Interviewer: The target is a DUF2383 domain-containing protein from Terricaulis: MATRYADIPVLNHIATILTDARRLYHRAARLADDDRDVVNRIELTLGERSMLLTEIQERMRTLGEPPKPNGSMLGAAHMAFLDVRSVFERDVKSALVEVSRGEKYLSDELRKAMRREDVSADTRAFLGVVLDRIVSGEMRFAGKREEVEHRAL

The starting binder is a nanobody, numbered sequentially along its chain: QVQLVESGGGLVQPGGSLRLSCAASGSISGAIVMGWYRQAPGKQRELVAHILRSGVTNYADSVKGRFTISRDNAKNTVYLQMNSLKPEDTAVYYCNEERYSDDPEEELTGEPETSWGQGTQVTVSS

Structure prediction before any mutation:
């Protein structure tokens, strides 16, 4: 009996979302260049998402599938996530709204992936760790809390 | 097209320190992110630290508090200060740089360009 799992397609889907999010967050940070606090907040998230992307790609390699080659899958998923609205809104407020939308979309897709019956227990557990790091706010809340606590000290 | 050359690796005792340097052949001020990865024998490559365009830094949990990434844009060089080294830090360390096109239209639709150094060996042995 062959057990068929959708682990690789699911991981690739999340990796694609992270790739699109990194591009969005980079552009958002450039739009906010005049506001150092906003740039720092966006780039903290960008850096953390870059780390998560690497971890997902390494897990795909462990499962025997290298990450997709550049360009072959990005176009379709890229447009579905980043839609034309984010490209045409060119101010700091819009950039922060789009980052927030990107983060919500990412967490929603992770939760959907974790509910799939055809995802292995090991990959589901891995996705749970990824989701925990995104929503628990270790990068957002811990970094933000540390900044506040350091100012108070 | 930017060439990256790592240096500063070597053999060090547990608890020791090393400073890795990554010299770029061109300006690093345009890079989205510069970082250090490492690959130990029999293990997959892992991210160690990033420094982003604004100076914001990120670290793998395994190196937080011990390693510090920094950069000097005037010298086009990125550093990794490694303190309190442990045998599990033994690996080849690679510098990398990622940037999107300067053209806003291509930046949105183009793929990022990634450059890698050749690597420098760090060995921590008792």
């Amino acid at each position: 009996m062959a057990t068929r799992y959708a682990d690789i397609p699911v991981l690739n889907h999340i990796a694609t979302i992270l790739t699109d999010a990194r591009r969005l967050y980079h552009r958002a940070a450039r739009l906010a260049d005049d506001d150092r606090d906003v740039v720092n907040r966006i780039e903290l998230t960008l850096g953390e998402r870059s780390m998560l992307l690497t971890e997902i790609q390494e897990r795909m390699r462990t499962l025997g599938e290298p990450p997709k080659p550049n360009g072959s899958m990005l176009g379709a998923a890229h447009m579905a996530f980043l839609d034309v609205r984010s490209v045409f809104e060119r101010d700091v407020k819009s950039a922060l709204v789009e980052v927030s939308r990107g983060e919500k979309y990412l967490s929603d897709e992770l939760r959907k992936a974790m509910r799939r019956e055809d995802v292995s227990a090991d990959t589901r557990a891995f996705l749970g760790v990824v989701l925990d790091r995104i929503v628990s706010g270790e990068m957002r809340f811990a970094g933000k809390r540390e900044e506040v606590e350091h100012r108070a000290l | 097209q930017v060439q990256l050359v790592e240096s500063g690796g070597g053999l060090v005792q547990p608890g020791g320190s090393l400073r890795l340097s990554c010299a770029a052949s061109g300006s690093i001020s345009g890079a989205i992110v510069m970082g250090w990865y490492r690959q130990a024998p029999g293990k997959q490559r892992e991210l160690v630290a990033h420094i982003l365009r604004s100076g914001v830094t990120n670290y793998a949990d395994s190196v937080k508090g011990r390693f510090t990434i920094s950069r000097d844009n005037a010298k086009n060089t990125v550093y990794l200060q490694m303190n309190s080294l442990k045998p599990e830090d033994t690996a080849v360390y690679y510098c990398n740089e990622e940037r999107y096109s300067d053209d806003p239209e291509e930046e949105l639709t183009g793929e990022p360009e990634t450059s890698w150094g050749q690597g420098t060996q760090v060995t921590v042995s008792s």

Where do they meet?

Designer: Mostly along the target's helices. The binder's CDR2 covers the stretch around target Glu43, CDR3 lies against target Arg22, Arg23 and His26, and the framework reaches target Met51, Thr54 and Glu58. All structures and binding outcomes here are computed, not measured.

Interviewer: In the first round, what happens to binding with Asn58 to Ile and Glu111 to Asp?

Designer: It is predicted to improve. In CDR2, Asn58 touches target Gly47, while the nonpolar Ile also reaches Leu44 and Glu48. In CDR3, the shorter Asp111 trades packing on target Gly71 and Leu74 for a hydrogen bond to Asn70. Either could help, and both enter the running best.

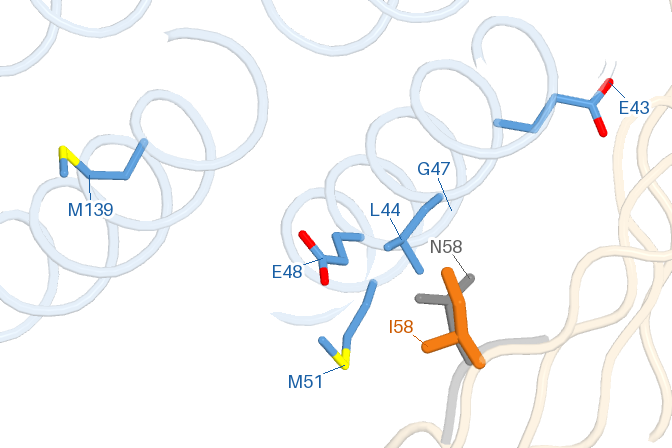
Asn58 to Ile near target Leu44, Gly47 and Glu48, with the old side chain gray, the new one orange and target residues blue. These views use one predicted model apiece and draw its polar contacts as dashes; the text goes by what most predictions agree on, which may be fewer bonds.

Interviewer: Does adding Val33 to Thr, Thr109 to Val and Glu113 to Tyr tighten its hold?

Designer: Seemingly yes, by prediction, and all are kept. The contacts hardly explain it: Thr33 in CDR1 grazes target Leu46 and Ser50 as well as Arg22, position 109 still brushes Arg23, and 113 makes no lasting contact.

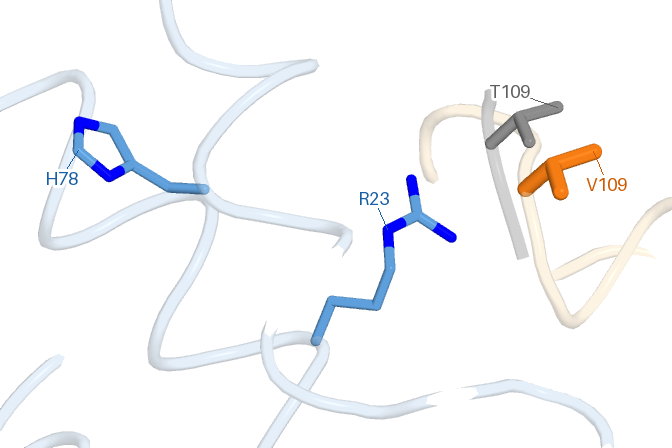
Thr109 to Val near target Arg23 and His78.

Interviewer: What is the expected outcome of Ile32 to Phe, Arg53 to Asp and Val109 to Lys?

Designer: Probably much diminished binding. Phe32 touches more of the target and Lys109 very little, but CDR2's Arg53 gives up salt bridges to target Asp33 and Glu43. Putting an acid beside those acids is the likeliest problem.

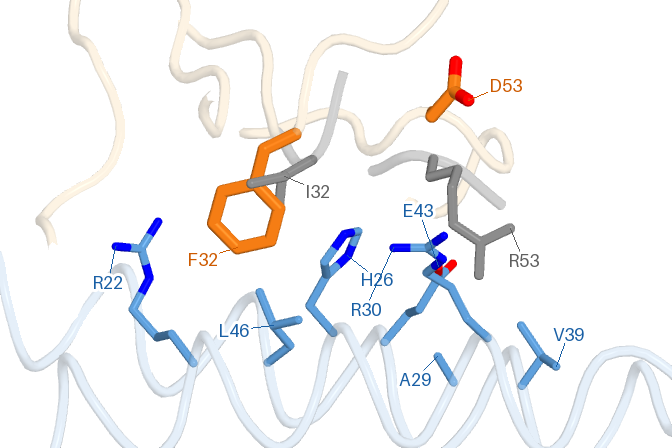
Ile32 to Phe and Arg53 to Asp near target Arg22, His26, Glu43 and Leu46.

Interviewer: Choose a label for Ser54 to Met with Val56 to Phe: beneficial, detrimental or neutral.

Designer: Strongly detrimental in the prediction, with no reliable pose. In CDR2, Ser54 hydrogen-bonds to target Glu43 through backbone and side chain, while Val56 nestles against Asn40, Glu43 and Leu44. Met lacks the hydroxyl, and both replacements may be too bulky.

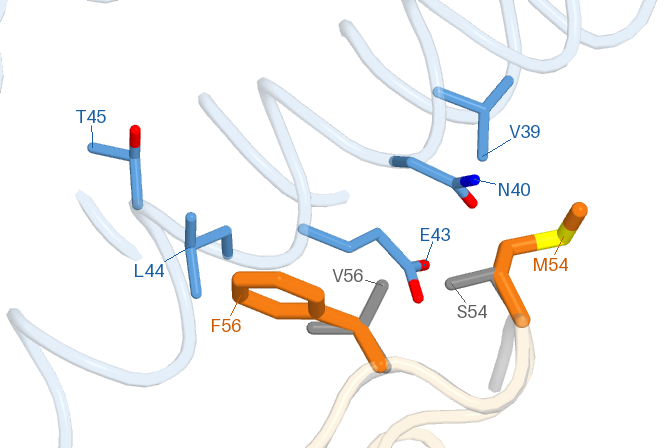
Ser54 to Met and Val56 to Phe, overlaid on the earlier pose near target Asn40, Glu43 and Leu44.

Interviewer: What happens with Arg53 to Leu, Glu98 to Leu and Leu108 to Lys?

Designer: Predicted binding gets far weaker, and the binder has no dependable placement. The leucines cannot make Arg53's salt bridges or the one from CDR3's Glu98 to target Arg22. Lys108 also brings positive charge where Leu rests against target Arg27.

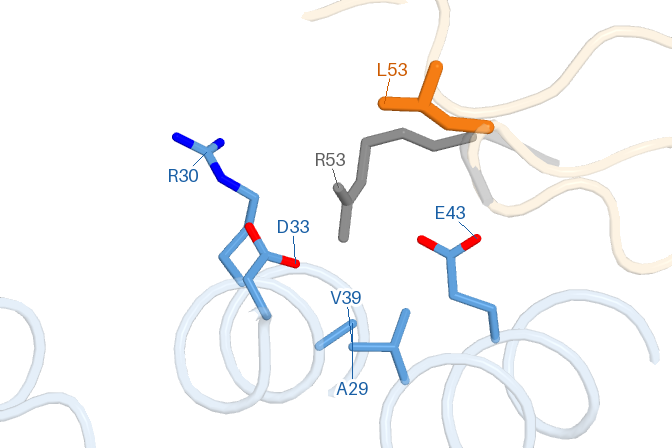
Arg53 to Leu, overlaid on the earlier pose near target Asp33 and Glu43.

Interviewer: Does the variant with Tyr100 to Arg, Leu108 to Gln and Asp111 to Ser hold more tightly?

Designer: Seemingly not; its modelled grip loosens sharply, leaving the pose uncertain. In the running best, Tyr100 lies against target Arg23 and His26, Leu108 meets Arg27, and Asp111 now pairs with Arg23. Adding a positive charge and removing a negative one plausibly suits this basic patch poorly.

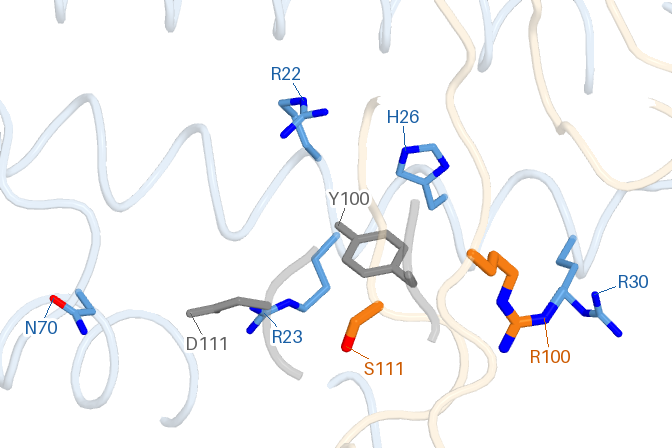
Tyr100 to Arg and Asp111 to Ser near target Arg23, His26 and Asn70.

Interviewer: What is expected from Arg53 to His and Ile58 to Tyr?

Designer: Probably much weaker binding. His53, shorter and mostly uncharged, loses both salt bridges and only skims target Glu43. Tyr58 leaves target Leu44 and Gly47 for Glu48 and Met51, and the framework's Tyr37 loses target Thr54.

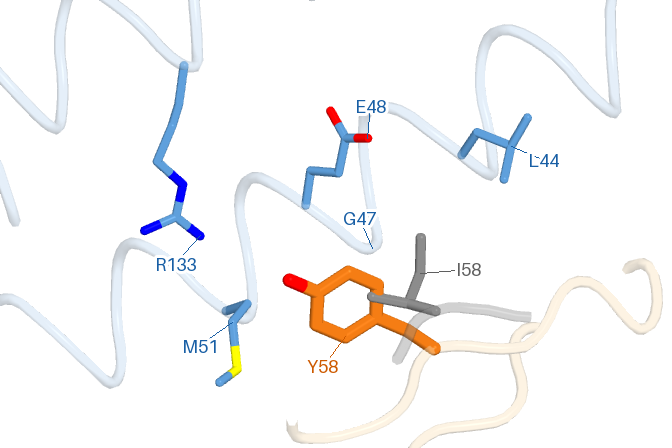
Ile58 to Tyr near target Leu44, Gly47, Glu48 and Met51.

Interviewer: How would you label Ala31 to Ser with Ile32 to Phe?

Designer: Neutral, as predicted, so the running best stays. In CDR1, position 31 has no stable contact either way, while Phe32 adds target Arg22 and His26 to Ile's contact with Leu46. Since Phe is tolerated here, the earlier loss involving it more likely came from Asp53 or Lys109.

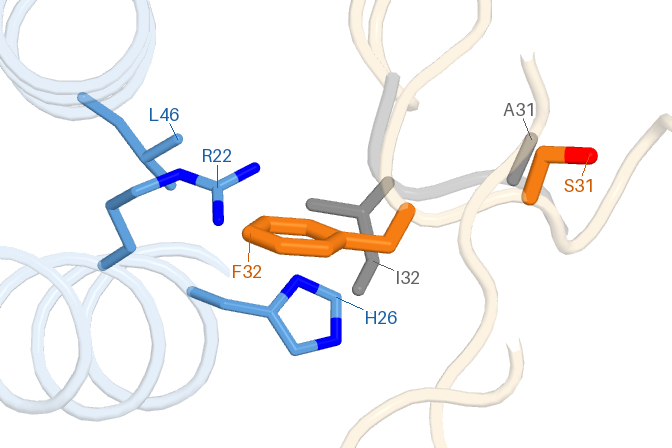
Ala31 to Ser and Ile32 to Phe near target Arg22, His26 and Leu46.

Interviewer: What happens if we go with Leu52 to Lys and Leu108 to Phe?

Designer: Computed binding drops steeply, with no trustworthy pose. CDR2's Leu52 sits against target Glu43, Leu46 and Gly47, where a charged Lys may be hard to bury. Phe108 could also fit poorly against target Arg27.

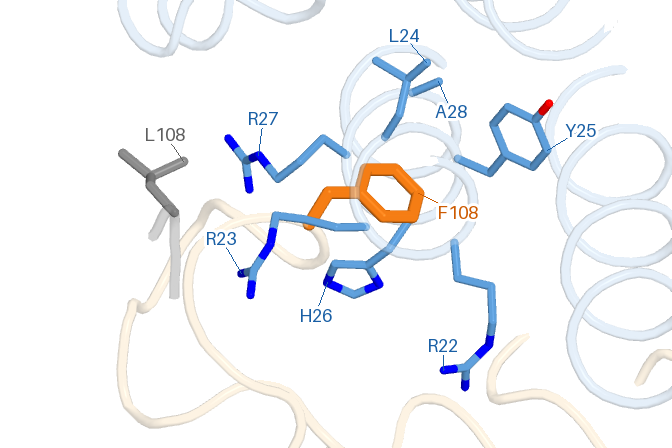
Leu108 to Phe, overlaid on the earlier pose near target His26 and Arg27.

Interviewer: Do Ile58 to Asn and Tyr113 to Glu tighten the hold?

Designer: Seemingly not; the predicted grip stays similar, and neither is kept. Both restore starting residues. Asn58 exchanges target Leu44 and Gly47 for Met51, while 113 remains out of contact. That cautions against crediting Ile58 alone for the first round's gain.

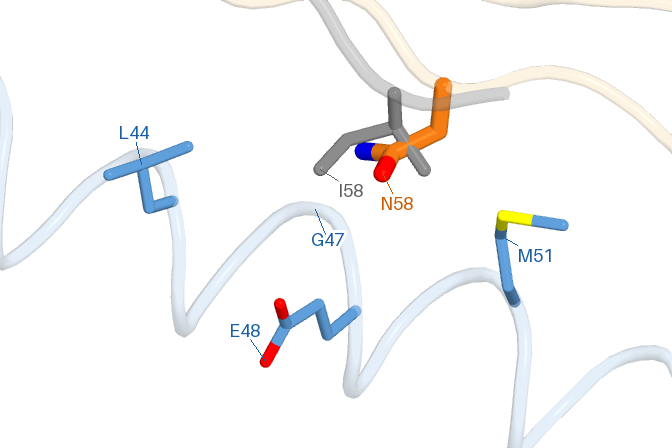
Ile58 to Asn near target Leu44, Gly47 and Met51.

Interviewer: What is the expected outcome of Leu52 to Ile, Ser54 to Tyr and Glu98 to Pro?

Designer: Probably far poorer binding; no convincing pose emerges. Ile52 changes the shape presented to target Leu46, Tyr54 may crowd Glu43, and Pro98 cannot pair with Arg22. Their effects can't be separated.

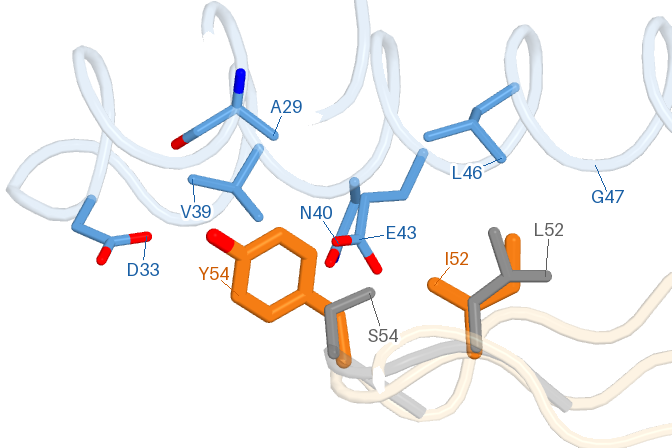
Leu52 to Ile and Ser54 to Tyr, overlaid on the earlier pose near target Glu43, Leu46 and Gly47.

Interviewer: Which label fits Leu52 to Trp with Ser54 to Glu?

Designer: Detrimental, the prediction says. The binder docks differently, with Trp52 moving to target Arg22, Ser50, Leu53, Thr54 and Leu74. Glu54 gains a salt bridge to target Arg22, but sits near the like-charged Glu43 that Ser hydrogen-bonded. The new contacts apparently don't compensate.

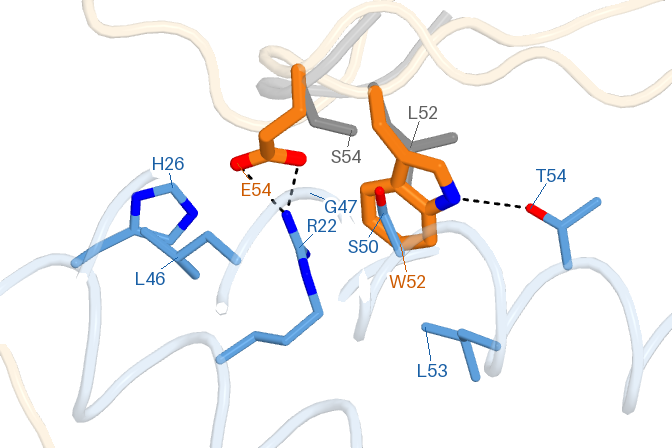
Leu52 to Trp and Ser54 to Glu near target Arg22, His26 and Ser50, with the old binder overlaid on the new pose.

Interviewer: What happens with Arg53 to Ile and Tyr100 to Ile?

Designer: Binding is predicted to get much weaker, without a settled pose. Ile offers neither Arg53's charge for target Asp33 and Glu43 nor Tyr100's flat ring for Arg23 and His26, so both ends of the contact may suffer.

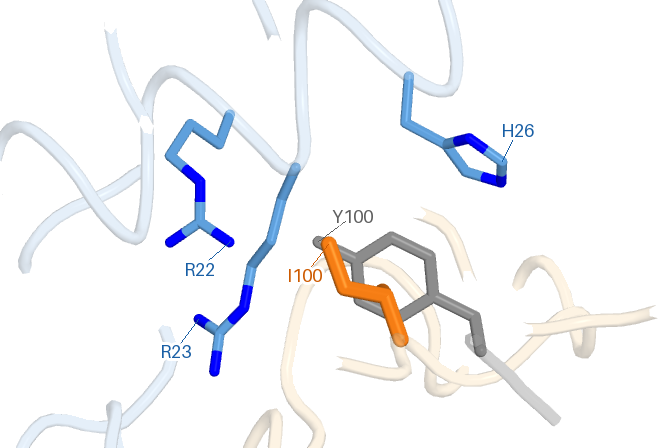
Tyr100 to Ile near target Arg22, Arg23 and His26.

Interviewer: Does the variant with Thr33 to Ala and Asp111 to Asn hold more tightly?

Designer: Seemingly not; its computed grip is about the same, and the running best stands. Ala33 loses only glancing contacts, and Asn111 drops the salt bridge to target Arg23, which therefore looks dispensable.

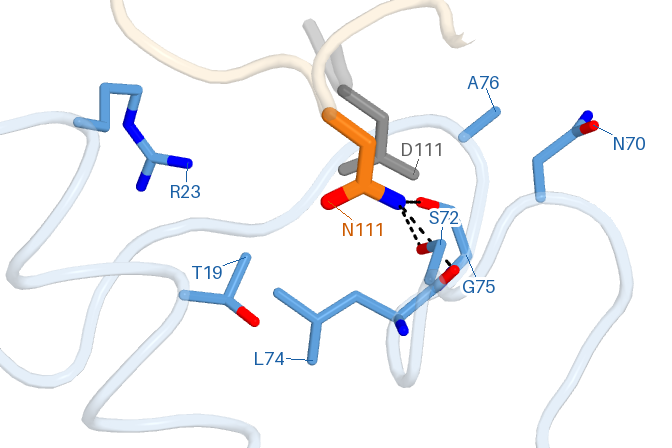
Asp111 to Asn near target Arg23 and Asn70.

Interviewer: What is expected from Ser54 to Arg and Val56 to Leu?

Designer: Probably greatly diminished binding. Arg54 forms a salt bridge with target Glu43, but the pose shifts. Leu56 retains only target Asn40, Leu52 loses target Leu46, and Arg53 loses target Asp33. Even a complementary charge seems unable to offset extra bulk here.

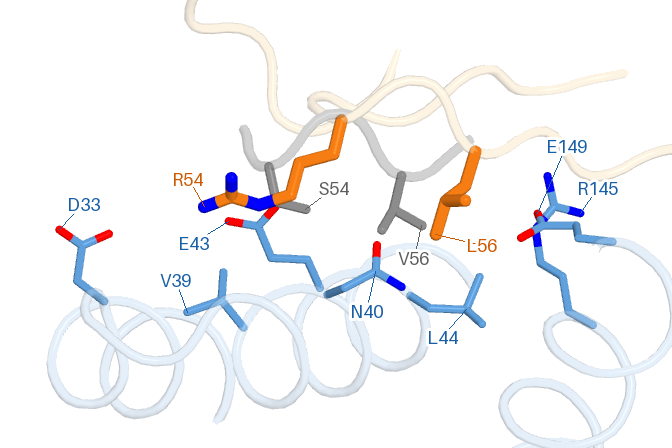
Ser54 to Arg and Val56 to Leu near target Val39, Asn40 and Glu43.

Interviewer: Choose a label for His50 to Leu with Val109 to Gln.

Designer: Beneficial by prediction, and both join the running best. In CDR2, Leu50 brushes target Gly47 as well as the Ser50 that His grazed. Gln109, like Val, just skims target Arg23. Such light contacts leave the gain unexplained.

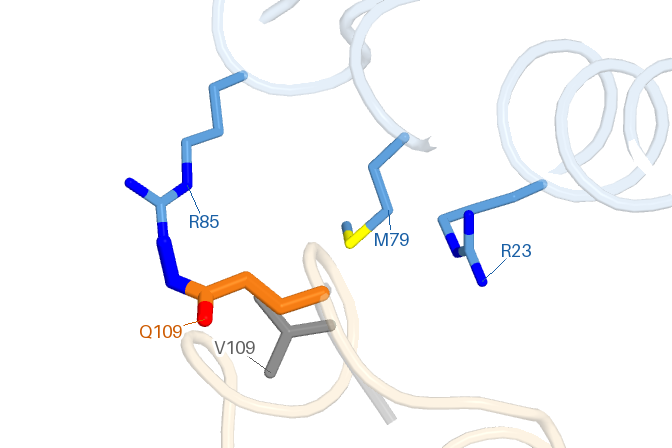
Val109 to Gln near target Arg23, Met79 and Arg85.

Interviewer: What happens with Ile58 to Thr and Glu98 to Pro?

Designer: Predicted binding gets weaker, and the pose changes. Thr58 keeps target Leu44 but loses Gly47. Pro98 touches target Ser50 instead of pairing with Arg22. Position 58 tolerated Asn earlier, so I suspect Pro98 more.

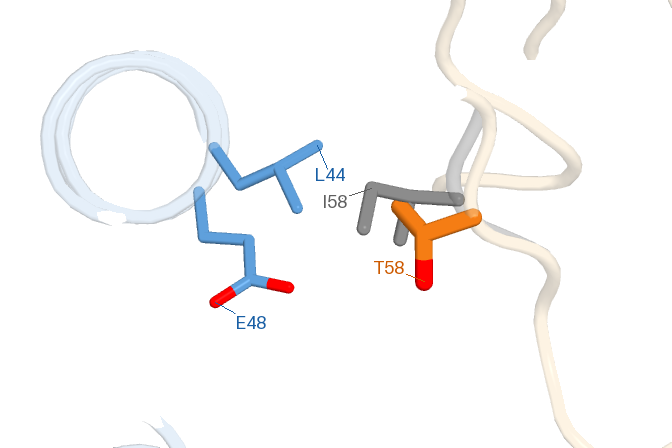
Ile58 to Thr near target Leu44 and Glu48, with the old binder overlaid on the new pose.

Interviewer: Which design comes out best overall?

Designer: The one carrying Thr33, Leu50, Ile58, Gln109, Asp111 and Tyr113. It is predicted to bind far better than the start, with a confidently modelled interface: QVQLVESGGGLVQPGGSLRLSCAASGSISGAITMGWYRQAPGKQRELVALILRSGVTIYADSVKGRFTISRDNAKNTVYLQMNSLKPEDTAVYYCNEERYSDDPEEELQGDPYTSWGQGTQVTVSS

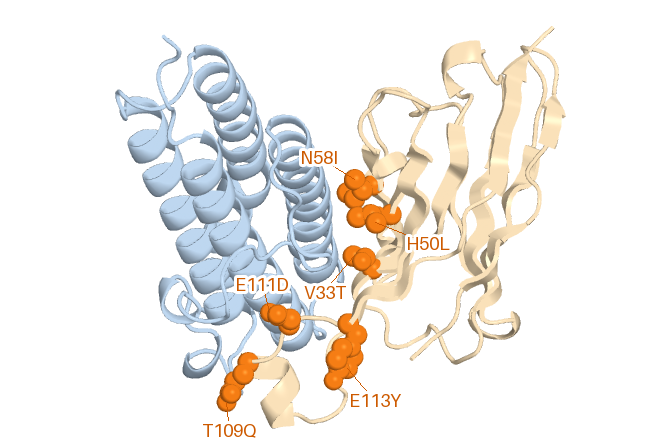
The final complex, with the target pale blue, the binder pale orange and side chains that differ from the start as orange spheres.

Interviewer: What does this target want from a binder?

Designer: The predictions favor a close, charge-matched CDR2: Arg53 for target Asp33 and Glu43, a small hydrogen-bonding Ser54 for Glu43, and aliphatic Leu52 and Val56 against the helix. On the target's basic patch, they favor acidic Glu98 at Arg22, aromatic Tyr100 at Arg23 and His26, and nonpolar Leu108 at Arg27. Binder Glu107 pairs with target Arg30, and framework Tyr37, Gln44, Arg45 and Leu47 extend the contact, though none of these is varied.

Replacements always come in groups, so individual roles are inferred. Still, the predicted gains arise around this core, notably at lightly contacting positions. The predictions argue against enlarging binder residues 52, 54 and 56, removing the charges at 53 and 98, or bringing positive charge toward the target's arginines.